The target is an ArsR-type helix-turn-helix domain-containing protein from the TACK group of archaea. The site lies along its N-terminal helices and the loop between them, together with a stretch near its C-terminus.

Target sequence: MDEARRMLKVYRAIDNDHRLNILAVLSNEPGISFNDLAKRIGINRGLLAYHLGVLKRVRLVRCEYERRSKKFTRYWLTEEGMEIVRKFKLNENDEATSIKV

The starting design is a helical minibinder of 94 residues: DKKDRKKIKKLKRRLKDLKRSLISELKSDGSASELLKALREFRGNLKKIEKEVKELDKKNKGGSKRGRLFRLRIKILIDLVESLMPFLEEEAND

Modelled complex:
Amino acid sequence: MDEARRMLKVYRAIDNDHRLNILAVLSNEPGISFNDLAKRIGINRGLLAYHLGVLKRVRLVRCEYERRSKKFTRYWLTEEGMEIVRKFKLNENDEATSIKV
Amino acid sequence: DKKDRKKIKKLKRRLKDLKRSLISELKSDGSASELLKALREFRGNLKKIEKEVKELDKKNKGGSKRGRLFRLRIKILIDLVESLMPFLEEEAND
């Protein structure tokens, strides 16, 4: 039952167009900065911070601070995050799996 | 065209209602057998919506990027439902 609760939390976290796009971008550009990610997704920094928070809470995304500023924070997929990208083919460039904003 | 946009809007509303129903079933005091039956029905309804979206995309020469995202959202939910079934099947067999 704990595994089923985990699955539900993860699937609710990825049931969002912006968060799916974030996962795809992180697969293609691991270690991208917060500011570059906001530009790539095409959303404001506040909304990006919210979505990254959601993905971090379910351990699909991780970050490393380079200073005391979010501007220098870099982002990667976790192993679970990479599994999601592979399962749903979020990073493939074919017509069926292309994701853009 | 206007007809297709209205159809997509109705399908999105249908999906929203299905999600709400699924959450309600997951919170209920029902047995594993009852929940498993509900999940099978939910899966069937999701596949029906996916098929209708695929037909609209085909009609519009390969569909839109928003249509592909909508289909992906449906596929994710189908995967969730199918991933939960083995756990409930084990509970129902006790």

Most contacts come from the binder's third helix, with a few from its first. They cover a largely nonpolar strip of the target (A4, M7, L8, Y11, I14, L20, F88 and L90), bordered by the charged E3, D15, D17 and K87. All structures and binding changes here come from a computational model of the interface, and none is measured. Each candidate is built from, and compared with, the parent sequence, meaning the best design so far.

Flag on R73->K: possible affinity loss, according to the model. In the parent sequence, R73 on the third helix forms salt bridges with target D15 and D17, hydrogen-bonds to the D15 backbone and rests against L20. Lysine has no reliably placed conformation, so its contacts are unknown. It keeps the charge but lacks arginine's broad guanidinium group, which can engage several acceptors at once, so charge alone is probably not enough here.

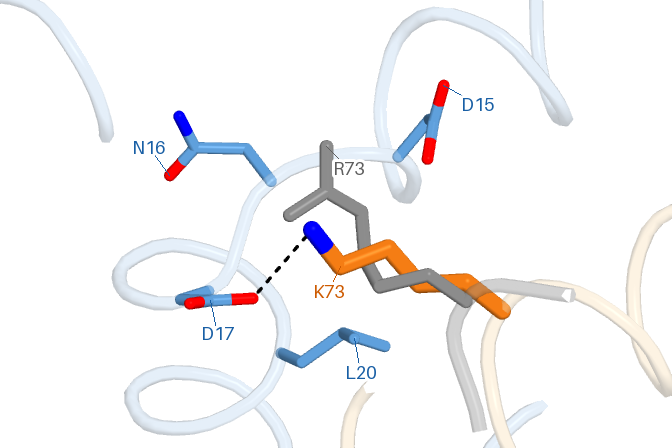
R73->K beside target D15, N16, D17 and L20, with the old side chain in gray, the new one in orange and target residues in blue. These views use one predicted model apiece and draw its polar contacts as dashes; the description keeps to bonds found in a majority of the models.

Honestly, the K19->P mutant looks like a wash for predicted affinity. K19, on the first helix, makes a salt bridge with target D15, which proline only grazes. Elsewhere, binder I23 settles against target R12 and binder R68 leaves target A96. The salt bridge seems dispensable in this setting, and the parent sequence stays.

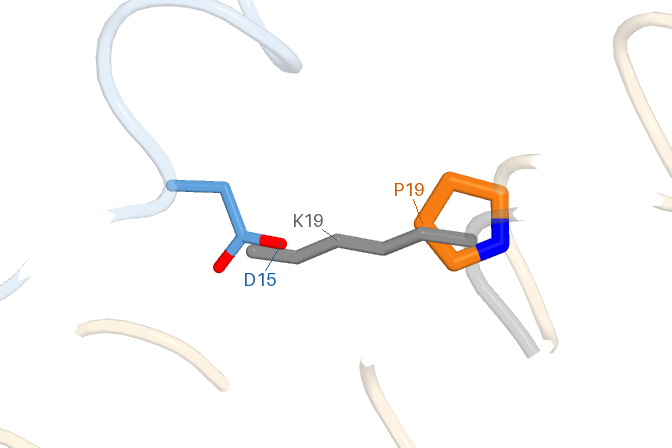
K19->P near target D15, with the old binder overlaid on the new pose.

R68->F/K75->I, applied to this binder, is predicted to bind about as well as the parent sequence. Both positions are on the third helix. R68 lies against target A96, whereas phenylalanine finds no lasting partner, and position 75 just brushes target F88 before and after. Binder L26 also loses target L8. Neither new hydrophobic side chain gains a surface to cover, which may be why the pair adds nothing.

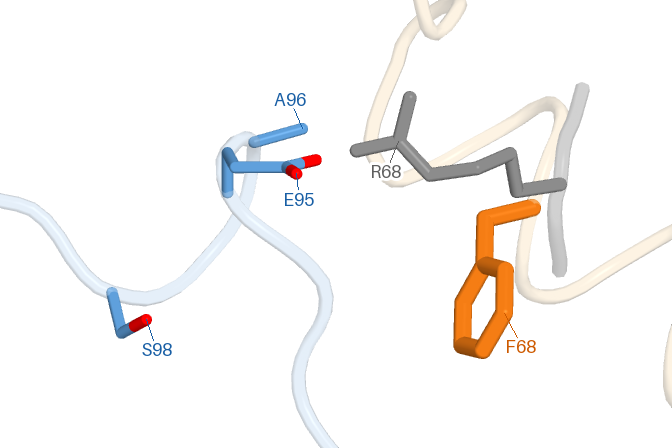
R68->F with target E95, A96 and S98.

If I had to sum up R68->G in a word, the prediction would be neutral. Removing the side chain gives up the contact with target A96 and leaves only a faint touch on E95. Like the preceding candidate, this suggests that the contact with the target's tail is worth little.

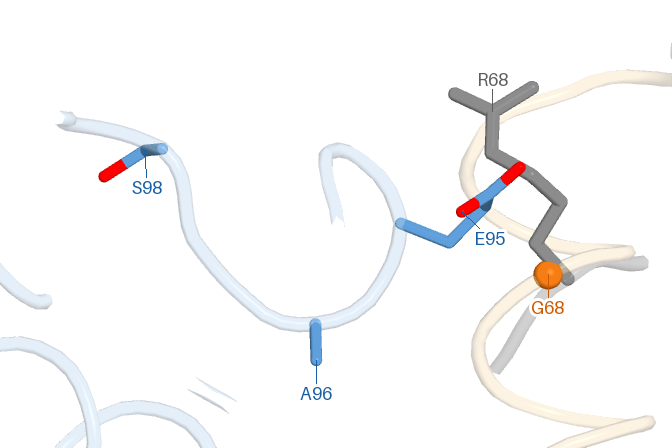
R68->G with target E95, A96 and S98.

The I23->F substitution is predicted to enhance affinity for the target. Isoleucine at this first-helix position makes no persistent contact, but phenylalanine reaches target R12, while binder R68 lets go of target A96. An aromatic ring can lie along an arginine side chain, and its extra reach plausibly lets the first helix cover more of the site. The mutation joins the parent sequence.

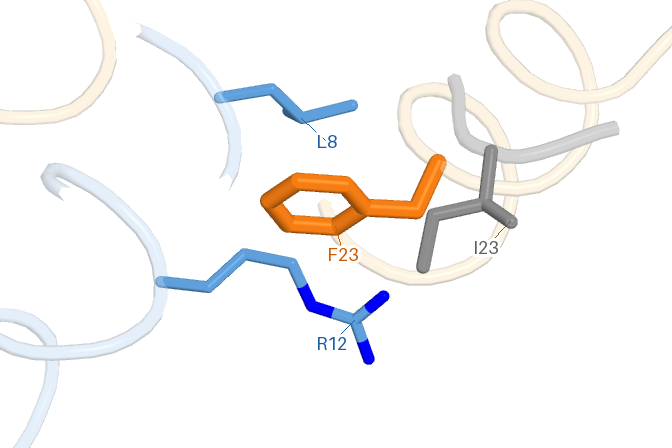
I23->F with target L8 and R12.

Flag on E91->V: possible no-op for computed affinity. E91, near the end of the third helix, scarcely meets target M1, and valine has no regular contact at all. There is apparently little to lose at this edge of the interface.

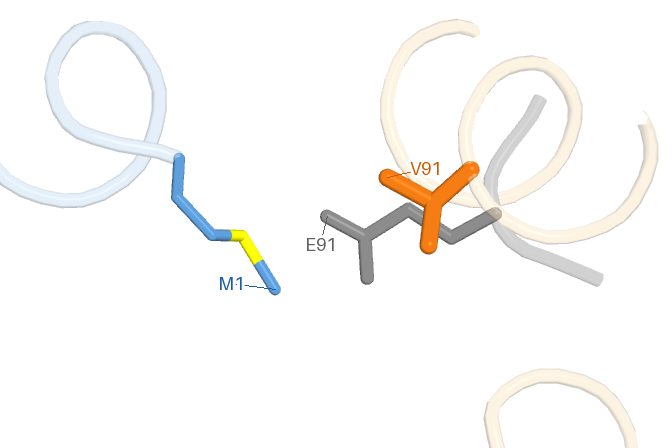
E91->V near target M1.

Honestly, the R73->N mutant looks like a step backward in the model. Asparagine hydrogen-bonds to target D17 but gives up the salt bridges, the bond to the D15 backbone and the packing against D15 and N16. Binder K19 moves closer against target D15. A short, neutral amide seems a poor substitute for a long cation in this acidic patch.

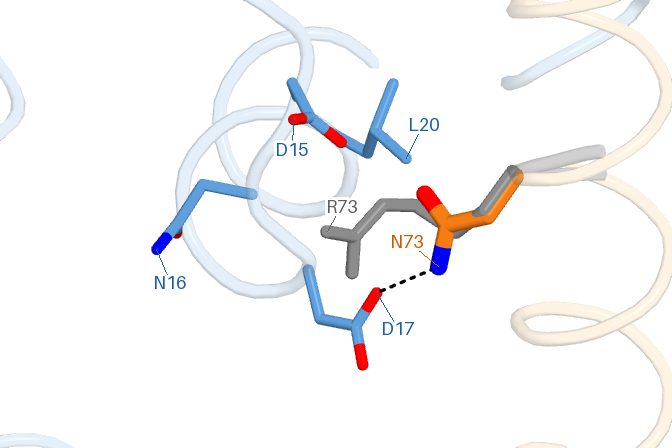
R73->N with target D15, N16, D17 and L20.

L84->M/E91->A, applied to this binder, yields a far looser predicted complex. L84, on the third helix, sits against target A4 and M7, while E91 only skims M1. Neither replacement can be placed with confidence, so the contacts do not explain the drop. The tolerance of valine at 91 casts suspicion on the flexible methionine, but neither mutation is tested alone.

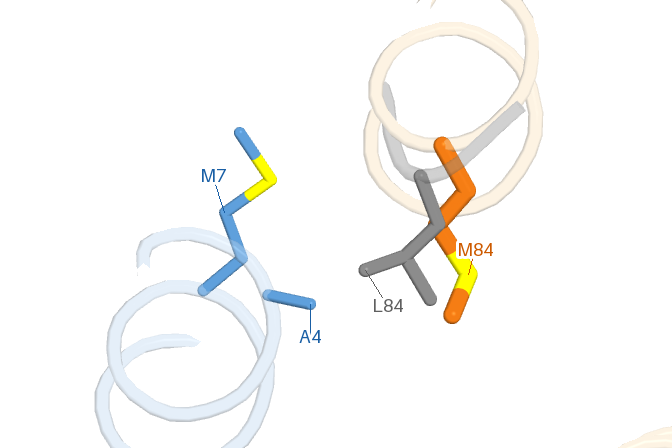
L84->M with target A4 and M7.

If I had to sum up the predicted effect of K19->H in a word, it'd be worse. The salt bridge to target D15 becomes a hydrogen bond from a shorter, mostly uncharged ring. Lost charge is a tempting explanation, yet proline also removes it without an evident cost, albeit before F23 is present. The contacts leave this difference unresolved.

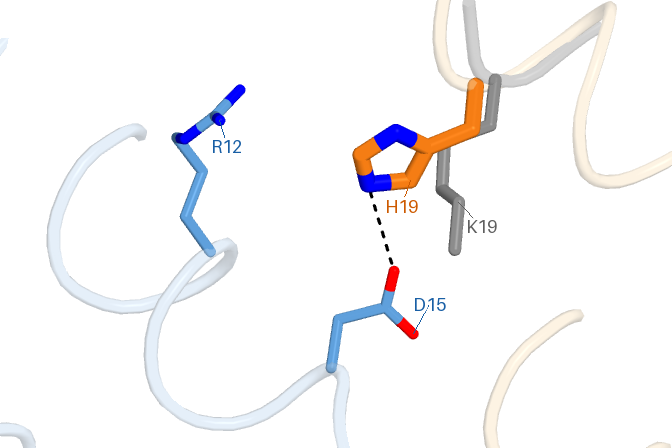
K19->H with target R12 and D15.

The F87->V substitution is neutral with respect to predicted affinity. Late in the third helix, binder F87 covers target E3 and M7, and the smaller valine keeps only E3. Binder E91 gains a hydrogen bond to the backbone of target M1. Either that compensates or the ring contributes little, and the parent sequence keeps its phenylalanine.

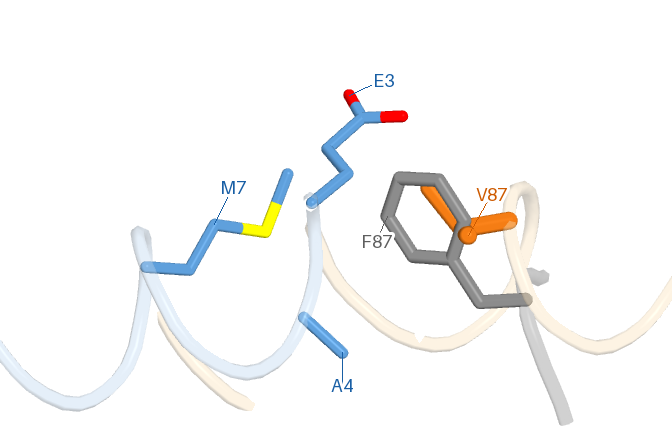
F87->V with target E3, A4 and M7.

Flag on L72->Q: possible affinity loss in the modelled complex. L72, on the third helix, nestles among target L20, F88 and L90. Glutamine keeps L90 and hydrogen-bonds to the F88 backbone, but loses the other packing. The new bond probably does not repay the cost of putting a polar amide in a greasy patch.

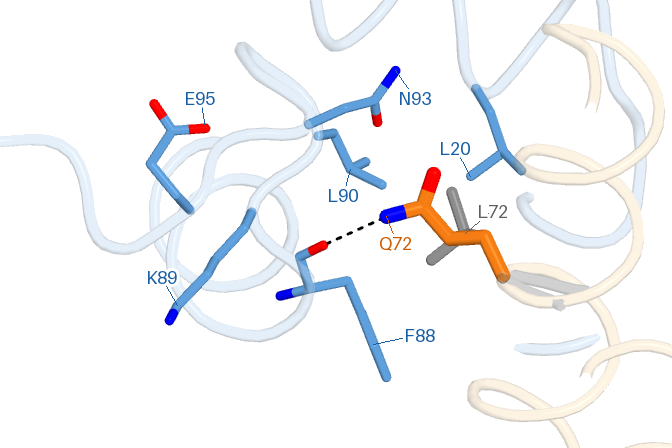
L72->Q with target L20, F88, K89, L90, N93 and E95.

Honestly, the D79->E mutant looks like a setback for predicted binding. D79, midway along the third helix's contact face, hydrogen-bonds to target Y11, packs against Y11 and F88, and pairs with K87. Glutamate retains the packing and salt bridge and adds packing on K87, but loses the hydrogen bond. Binder F87 also picks up target A4. With the charge unchanged, the longer side chain may simply fit this spot less well.

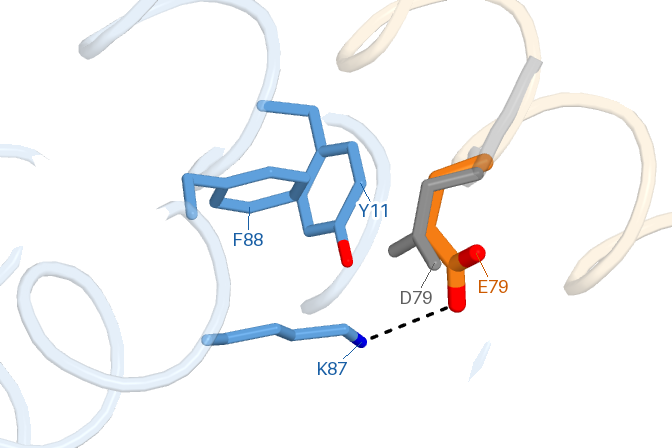
D79->E with target Y11, K87 and F88.

R73->Q/E91->D, applied to this binder, is expected to give much looser binding. Glutamine replaces the arginine's network with a hydrogen bond to target D17, while position 91 remains barely in reach of target M1. The interface shifts too: binder F23 and L77 meet target Y11, binder D79 loses it, and binder L72 leaves target L20. The mutations are not separated, but the other results at 73 make the missing arginine the likelier cause.

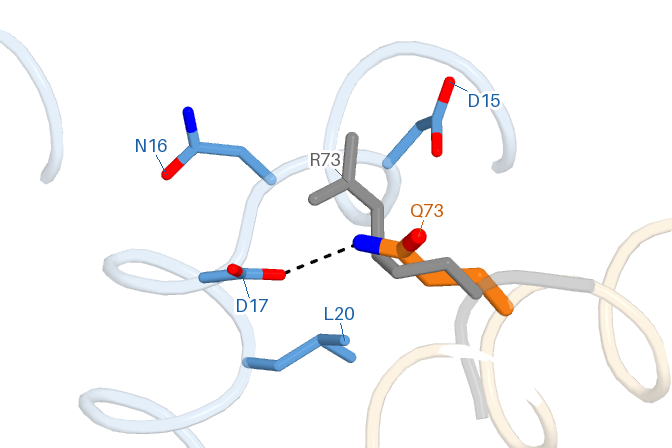
R73->Q with target D15, N16, D17 and L20.

If I had to sum up I76->M in a word, the computed verdict would be neutral. This third-helix residue sits at the center of the site, against target Y11, I14, L20 and F88, and methionine reaches them all. Target Y11 again trades binder D79 for F23 and L77. The pocket appears to accept another nonpolar side chain of similar size, and losing the D79 hydrogen bond need not be costly in itself.

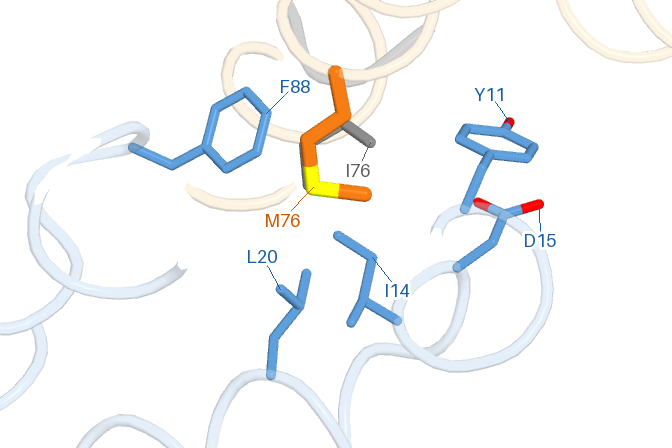
I76->M with target Y11, I14, D15, L20 and F88.

The F42->K substitution enhances modelled affinity for the target. Position 42 is on the second helix, and neither residue makes a sustained contact with the target. The changes lie elsewhere: binder F23 and L77 pack against target Y11, binder R73 reaches target L20, and binder D79 loses its packing and hydrogen bond with Y11. The effect is presumably indirect, perhaps through how the helices settle together. A similar shift around Y11 brings no gain with I76->M, so the contacts are not a full explanation. K42 is carried forward.

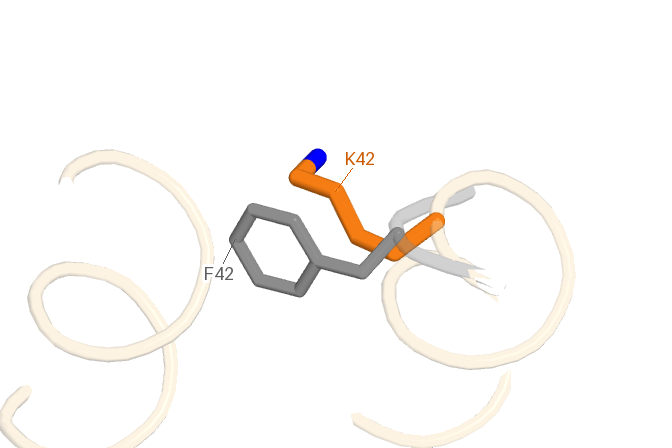
F42->K, with no target residue near enough to be drawn.

Flag on L72->I/S83->N: possible affinity gain, by the model's estimate. Isoleucine keeps target L90 but releases L20 and F88, and asparagine, further along the third helix, rests on target M7 as serine does. Binder R68 gains a hydrogen bond to the backbone of target L90. Unlike glutamine, isoleucine keeps position 72 nonpolar, and it may let the neighboring target loop sit more favorably. Neither mutation can be credited alone, and both enter the parent sequence.

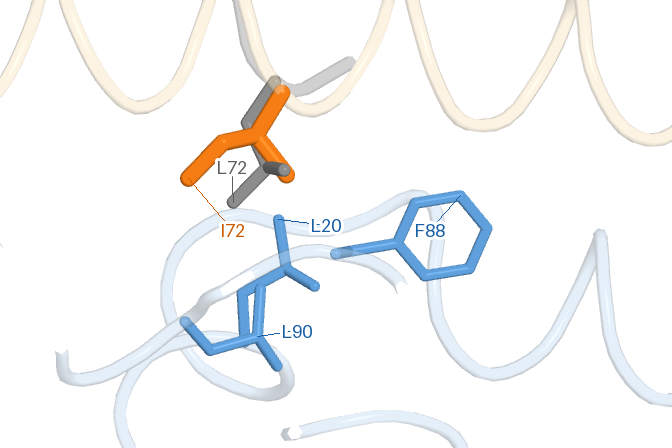
L72->I with target L20, F88 and L90.

Honestly, the L69->K mutant looks like a step backward for expected affinity. L69, on the third helix, lies against target D17 and L20. Lysine merely grazes D17 and N21, and binder R68 loses its bond to the backbone of target L90. A positive charge near an aspartate may seem attractive, but no salt bridge forms, and the leucine's packing is probably the more valuable feature.

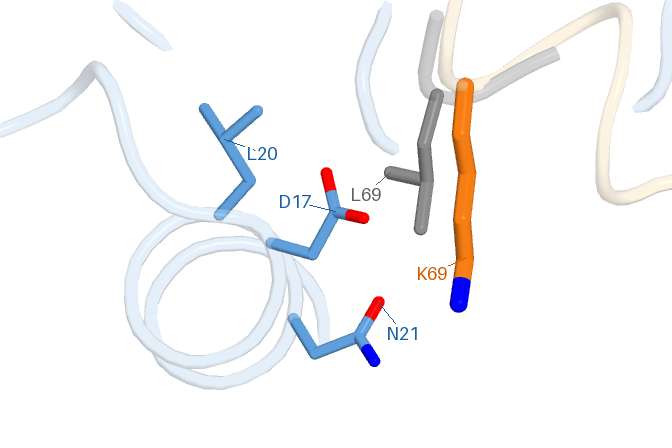
L69->K with target D17, L20 and N21.

S28->Q, applied to this binder, gives predicted binding equivalent to that of the parent sequence. The residue lies in a loop after the first helix, and neither side chain engages the target consistently. One polar residue for another, away from the interface, would be expected to matter little.

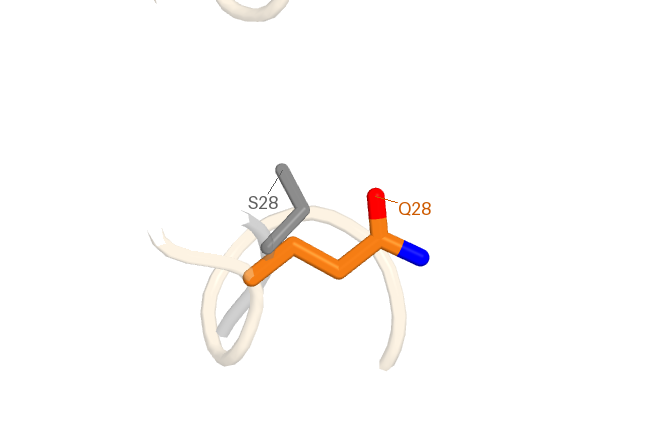
S28->Q, with no target residue within drawing range.

If I had to sum up L26->F/L46->A in a word, the forecast would be neutral. On the first helix, phenylalanine turns a glancing contact with target L8 into real packing, while position 46 on the second helix stays clear of the target. Binder L84 also makes contact with target M7. The added packing may be worth little, or the smaller alanine may offset it within the binder. The pair is not kept.

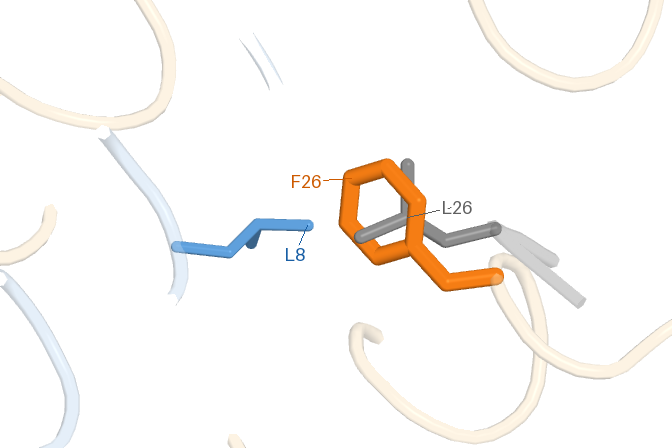
L26->F with target L8.

The best design overall therefore carries I23->F/F42->K/L72->I/S83->N: DKKDRKKIKKLKRRLKDLKRSLFSELKSDGSASELLKALREKRGNLKKIEKEVKELDKKNKGGSKRGRLFRIRIKILIDLVENLMPFLEEEAND

It is predicted to bind far better than the starting design, with a confidently modelled interface. In this complex, binder F23 packs against target L8 and Y11. Binder R68 hydrogen-bonds to the backbone of target K89 and L90 and forms a salt bridge with D94.

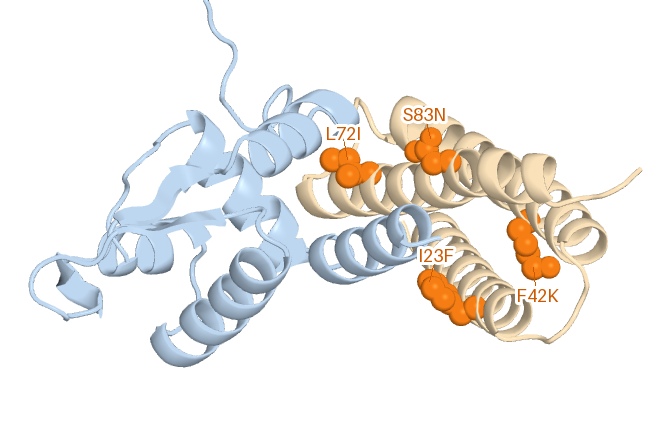
The whole final complex, with the target in pale blue, the binder in pale orange and the side chains that differ from the start as orange spheres.

For this target, the predictions favor a helix that lays nonpolar side chains along the hydrophobic strip and meets the charges beside it. Arginine at binder position 73, facing target D15 and D17, is the clearest preference, since every candidate that replaces it fares worse. Aspartate at 79 is favored over glutamate beside target K87. Between them, position 76 takes isoleucine or methionine against target Y11, I14, L20 and F88. Binder L77, L80 and L84 extend the packing across target Y11, L8, M7 and A4, though 77 and 80 are never varied. Leucine at 69 and an aliphatic residue at 72 suit target L20 and L90, and phenylalanine at 23 brings the first helix onto the site. Lysine at 42 is favored from outside the interface, and asparagine at 83 is supported only together with I72.

The predictions argue against lysine at 69, glutamine at 72, histidine at 19 and the L84->M/E91->A pair. Binder positions 28, 87 and 91 each tolerate a single substitution without benefit, as does 68 before its new bonds form. Across the site, keeping a charge or adding a hydrogen bond does not guarantee a predicted gain when the side chain's shape or packing is lost.